# Redesigning a minibinder against a TACO1/YebC-like domain

The binder covers a mostly helical surface on a TACO1/YebC-like N-terminal domain-containing protein from Flavobacteriales. A strip of hydrophobic side chains runs along it, bordered by lysines, arginines and a loop carrying a glutamate.

Target sequence: MGRAFEFRKARKLKRWSTMAKTFTRIGKDIVVAVKEGGPNPESNSRLRAIIQNAKSANMPKENILRAIKNASEKIMIILKKLLLKVMDRME

Starting binder: DDDEEEEERALMARAARQIIALFEALIEVIEDDEEDEDDAIYSKEDRKEIKRRARKAARELRRRLRNGLLSLVVLIRFHRILKDIVDFMLSQ

The 92-residue binder has three helices, with the first and third making most of the contacts. Every structure here is computed, and every statement about binding comes from a prediction rather than a measurement. Each mutant is built from and compared with the working design, meaning the best one so far. All replacements are in the binder.

## R14E, D36G, L72K and M89L

Together, R14E, D36G, L72K and M89L are predicted to destabilize the complex severely. The mutant cannot be placed reliably on the target, so only the old contacts offer clues.

L72K puts a charge where leucine meets target L79, L82 and L83, and D36G removes a salt bridge to target K61. Either could be costly. Binder M89 rests on target L65, while binder R14 only grazes the surface, but no single culprit can be identified. The starting binder remains the working design.

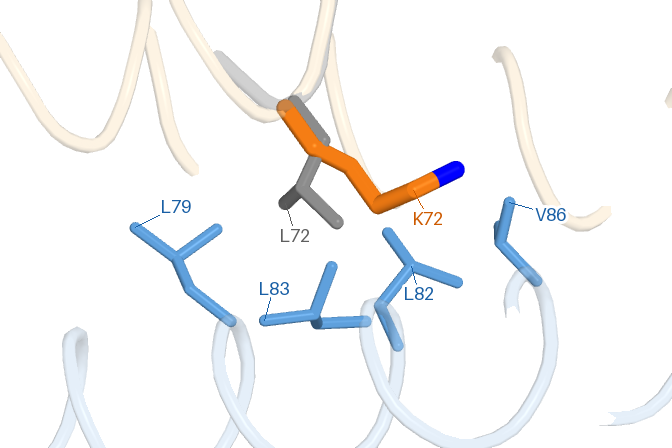
L72K near target L79, L82, L83 and V86, with the mutant overlaid on the earlier pose (old side chain gray, new one orange, target residues blue). Dashes in these pictures mark polar contacts in a single prediction; a bond that most other predictions lack is treated as absent in the text.

## E8D, L11E, Q18G and I76F

The mutant carrying E8D, L11E, Q18G and I76F is predicted to boost binding. Where isoleucine scarcely reaches target L79, the larger F76 lies against target M76, L79, K80 and L83, a surface well suited to an aromatic ring. Binder D8 retains the salt bridge to target R89 and adds one to K85.

There are losses too. Position 11 keeps target I78 but leaves L82, and G18 gives up glutamine's packing and its hydrogen bond to the backbone of target K35. Better hydrophobic coverage may outweigh these, though the credit belongs to the set. All four replacements enter the working design.

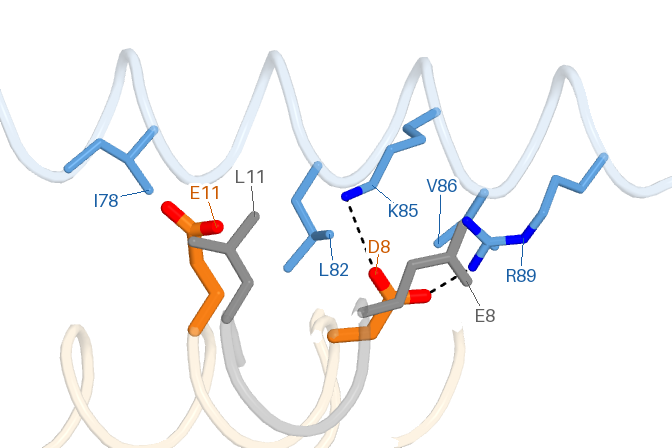
E8D and L11E beside target I78, L82, K85, V86 and R89.

## E28Q

E28Q is computed to be favorable. The glutamate forms salt bridges with target R48 and K55 and a hydrogen bond with Q52. Glutamine instead hydrogen-bonds to the backbone of target R48 and packs against R48 and I51, while binder D36 picks up K55.

Why would giving up salt bridges help? Exposed ion pairs often contribute little, and a neutral amide probably settles more easily beside hydrophobic I51. It can also donate a hydrogen bond to a backbone carbonyl, which a carboxylate cannot. Q28 is carried forward.

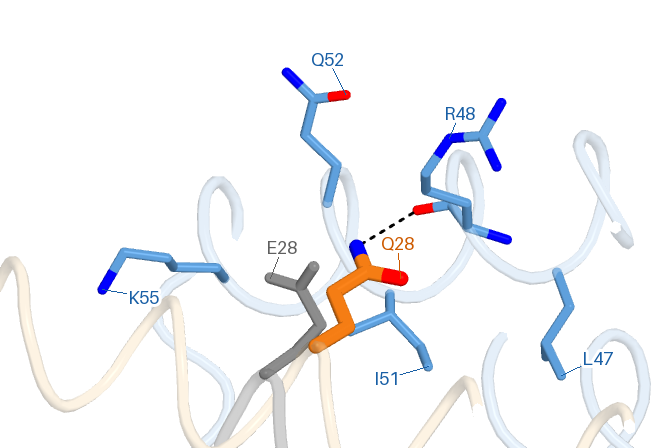
E28Q among target L47, R48, I51, Q52 and K55.

## A15V

A15V is predicted to diminish binding. Alanine only brushes target I75 and L79, whereas valine packs against L79, but the salt bridge from binder E11 to target K85 disappears. The branched side chain may nudge the helices out of alignment, and valine is also a poorer helix former. Alanine stays.

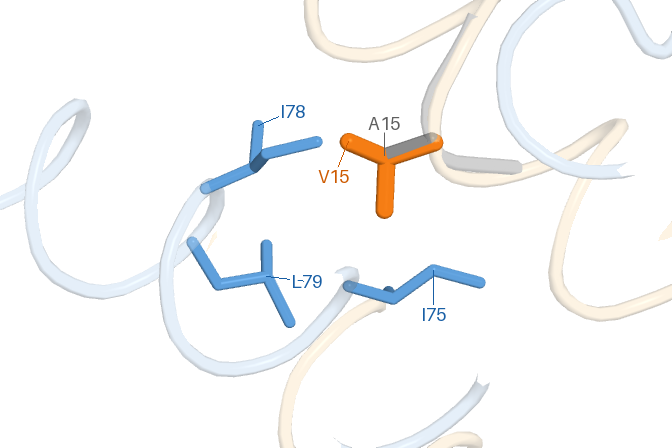
A15V facing target I75, I78 and L79.

## R17I, A21S, L65V and D87R

Combining R17I, A21S, L65V and D87R is computed to be unfavorable. D87R loses the salt bridge to target K69 and brings a positive charge toward that lysine, a plausible cost. Binder S21 has less contact with target N44 than alanine does, and V65 loses a glancing contact with target P41. Although binder I17 gains packing on target G37 and G38, the set is dropped.

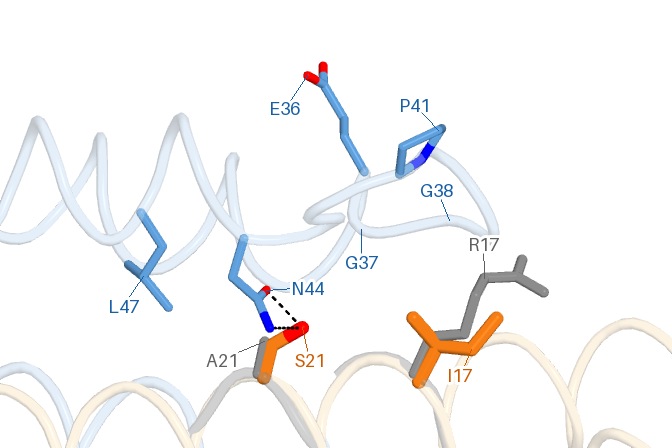
R17I and A21S near target G37, G38, P41, N44 and L47.

## D32M

D32M is predicted to stabilize the complex. In the working design, the aspartate lies against target K55 without forming a salt bridge. Methionine keeps that contact and extends to target K61 and I64. Binder V29 also gains packing on target K61 and L65, and binder E35 takes over from D36 in pairing with K55.

A lysine has a long hydrocarbon stem beneath its charge. Methionine probably benefits from lying along those stems, leaving the charged tips to neighboring acids. M32 joins the working design.

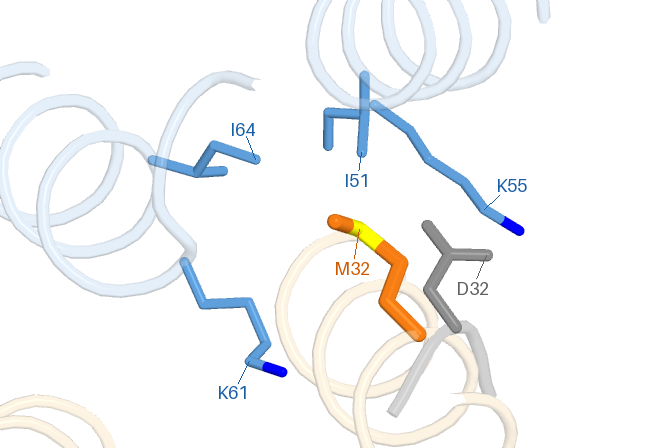
D32M with target I51, K55, K61 and I64.

## E24Q, E31Y, D33F and L90S

With E24Q, E31Y, D33F and L90S, predicted binding is sharply diminished, and no dependable bound arrangement emerges. D33F removes a salt bridge to target K61. L90S puts a small polar group where leucine covers target L65, R66 and K69. These are likelier causes than the replacements at binder E24 and E31, which have little or no target contact, but the effects cannot be separated. None is kept.

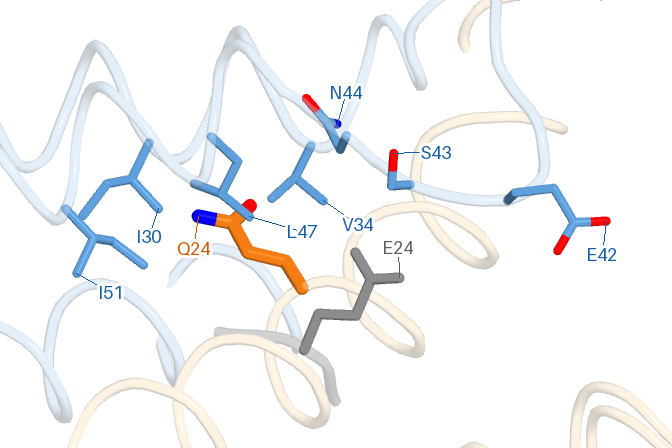
E24Q near target E42, S43, N44 and L47, with the mutant overlaid on the earlier pose.

## E11D, D36A, R66E and L90F

A large destabilization is predicted for E11D, D36A, R66E and L90F together. D36A loses the salt bridge to target K61. R66E loses the one to target E42 and reverses the charge beside that acid. Binder Q28 also loses its hydrogen bond to the target backbone.

Binder D11 still pairs with target K85, trading packing on I78 for L82, and F90 touches the same residues as leucine. The lost ion pairs are therefore the most visible explanation, although a bulkier ring could fit poorly against unchanged neighbors. The working design stands.

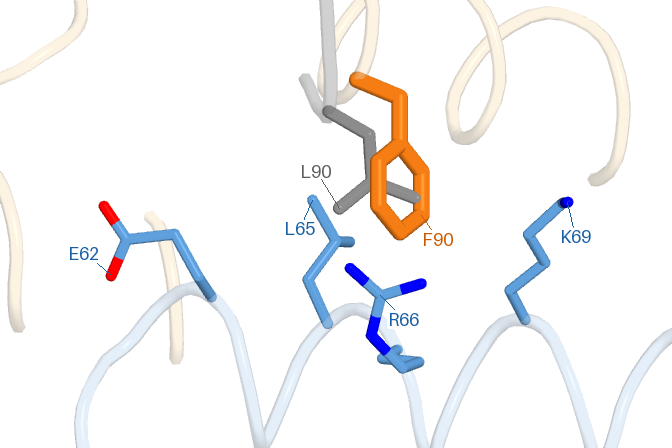
L90F beside target E62, L65, R66 and K69.

## D8E, Q28E, M32D and F76I

Restoring four starting residues through D8E, Q28E, M32D and F76I is computed to be unfavorable. Binder E28 and D32 form salt bridges with target R48 and K61, but their packing on target I51 and I64 is gone. I76 retains only target M76 from the phenylalanine's patch, and E8 no longer pairs with target K85.

This agrees with the individual results at 28 and 32, where close packing appears to be worth more than added charge. The reversions are discarded.

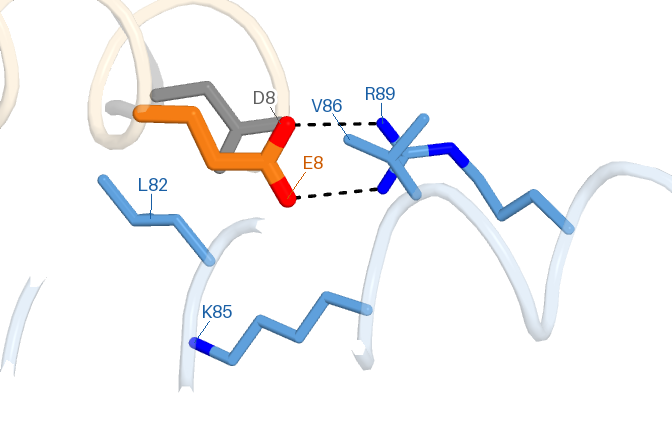
D8E near target L82, K85, V86 and R89.

## L22M, Q28A, V86M and D87T

The set L22M, Q28A, V86M and D87T is predicted to destabilize the complex. Both methionines extend their reach, M22 to target I75 and M86 to target I68. However, A28 loses the backbone hydrogen bond to target R48 and most of glutamine's packing, and T87 loses the salt bridge to target K69. The added hydrophobic contact apparently fails to compensate, so nothing carries forward.

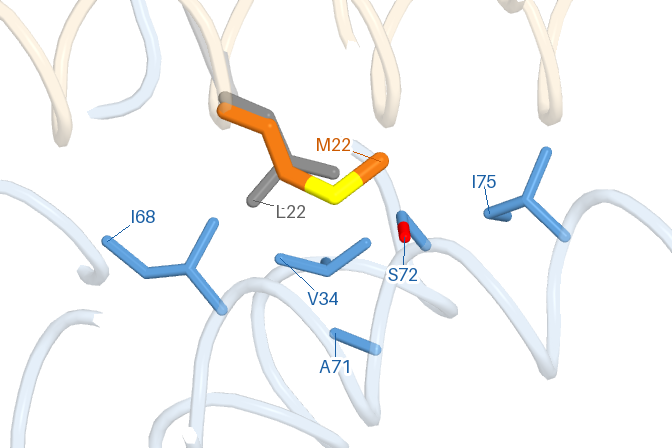
L22M amid target V34, I68, A71, S72 and I75.

## E24I, Q28Y, D33H and L75Y

E24I, Q28Y, D33H and L75Y are computed to be strongly unfavorable as a group. The binder's placement is too uncertain to read new contacts from it. Tyrosine may be too bulky where binder Q28 meets target R48 and I51, or where binder L75 meets target L79. D33H also removes an acid paired with target K61, while binder E24 has only marginal contacts to lose. The working design is retained.

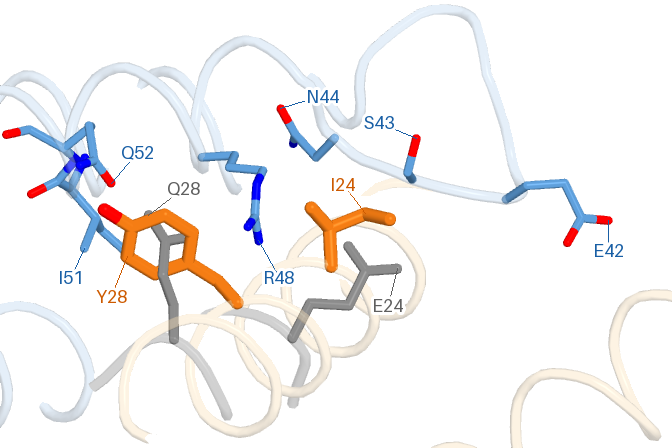
Q28Y and E24I near target E42, S43, N44, R48, I51 and Q52, with the mutant overlaid on the earlier pose.

## R66I

On its own, R66I is predicted to diminish binding. The arginine reaches from the binder's second helix to form a salt bridge with target E42, whereas isoleucine makes no lasting target contact. Binder R17 also leaves target P41. A long, positive side chain seems useful for holding this loop, consistent with the mutant containing R66E. Arginine stays.

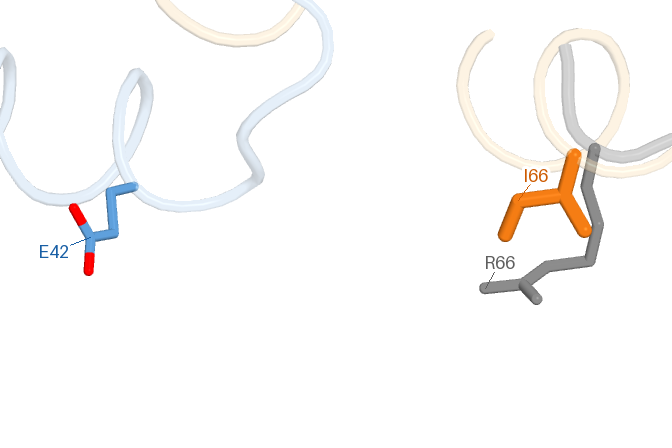
R66I opposite target E42.

## D8Y

D8Y leaves predicted binding essentially unchanged. Tyrosine gives up the salt bridges to target K85 and R89, keeps packing on L82 and adds V86. Meanwhile, binder E5 pairs with target R89. The new packing and the substitute ion pair may offset the losses, and the working design keeps D8.

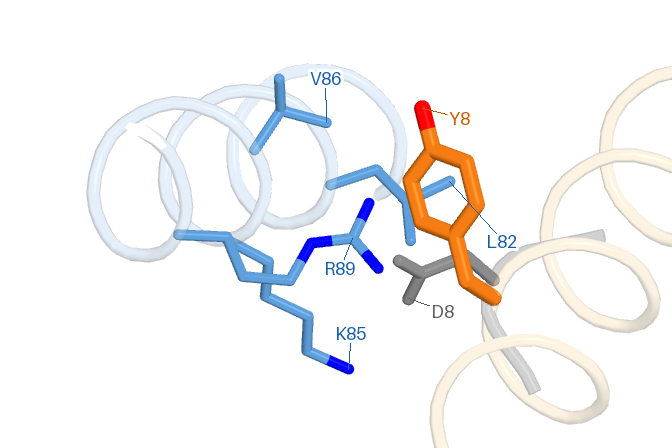
D8Y with target L82, K85, V86 and R89.

## R17D

The computed effect of R17D is unfavorable. Arginine rests on target P41, while aspartate contacts G38. Binder R66 also loses its salt bridge to target E42, and binder R62 loses its packing and backbone hydrogen bond there. The shorter, negative side chain may disturb how this acidic loop sits against the binder. R17 is kept.

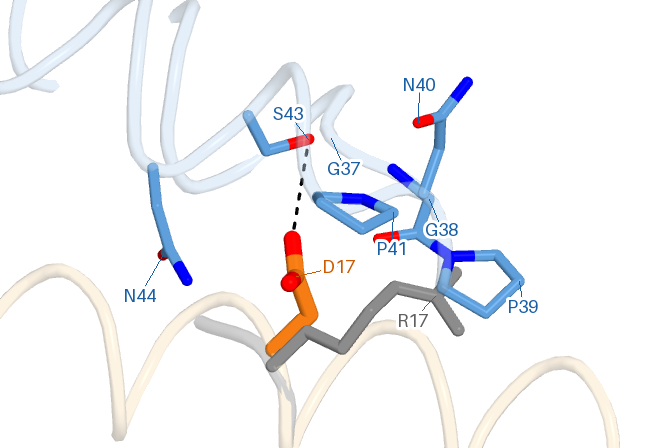
R17D along the target loop that includes G37, G38, P39, P41 and N44.

## A40Y

A40Y is computed to be neutral. Alanine has only a fleeting contact with target K61, and tyrosine finds no steady partner. Extra bulk at this loop position seems to add nothing to the interface, so it is not adopted.

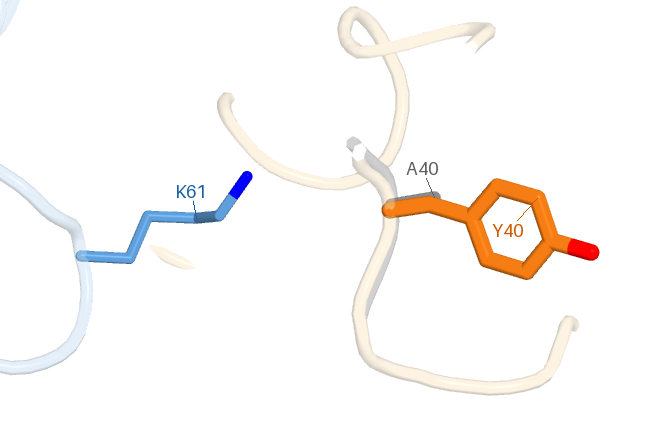
A40Y near target K61.

## A13R, E24M, R47Q and V86I

Predicted stability is about the same with A13R, E24M, R47Q and V86I. Binder positions 13 and 47 have no steady target contact before or after, and position 24 loses only marginal ones. Binder I86 adds target I68 to its contact with K69, while binder D39 loses a backbone hydrogen bond to target K61. These positions appear tolerant, though opposing effects could cancel. The working design is unchanged.

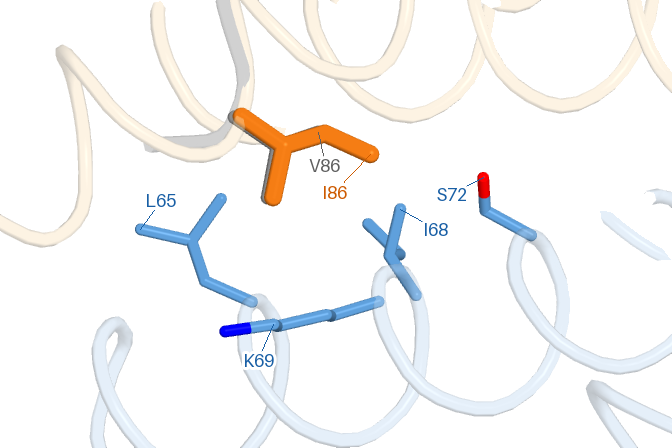
V86I beside target L65, I68, K69 and S72.

## The resulting design

The best design carries E8D, L11E, Q18G, E28Q, D32M and I76F. It is predicted to bind far better than the starting binder, with a confidently modelled interface.

Final binder: DDDEEEEDRAEMARAARGIIALFEALIQVIEMDEEDEDDAIYSKEDRKEIKRRARKAARELRRRLRNGLLSLVVLFRFHRILKDIVDFMLSQ

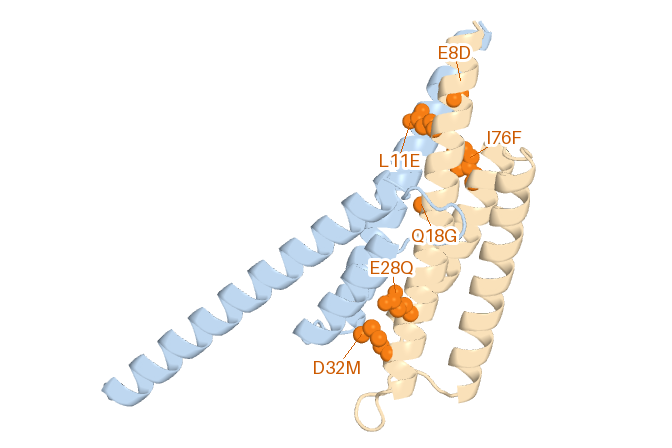
The whole final complex, with the target in pale blue, the binder in pale orange and side chains that differ from the start as orange spheres.

## What this target wants from a binder

The predictions favor continuous hydrophobic coverage. Binder I19, L22, A25 and L26 cover the area around target V34, I68 and I75. Binder L72, L75 and F76 cover the patch from target M76 to L83, and M89 and L90 cover target L65. Most of these roles rest on modelled contacts rather than individual replacements.

The clearest predicted gains from single replacements come from neutral side chains at the lysine- and arginine-rich edge: glutamine at 28, which packs and hydrogen-bonds to the target backbone, and methionine at 32, which reaches along the lysines to target I64.

Elsewhere the predictions favor keeping complementary charges. Binder R66 pairs with target E42, and R17 suits the same loop. Acids at binder 33 and 36 pair with target K61 and an acid at 87 with K69, although these are only replaced in combinations. Position 8 accepts either aspartate or tyrosine.

The predictions argue against valine at 15, acids at 17, 28 or 32, and loss of the positive charge at 66. Less certainly, they discourage charged or small polar residues at 72 and 90, and tyrosine at 28 or 75.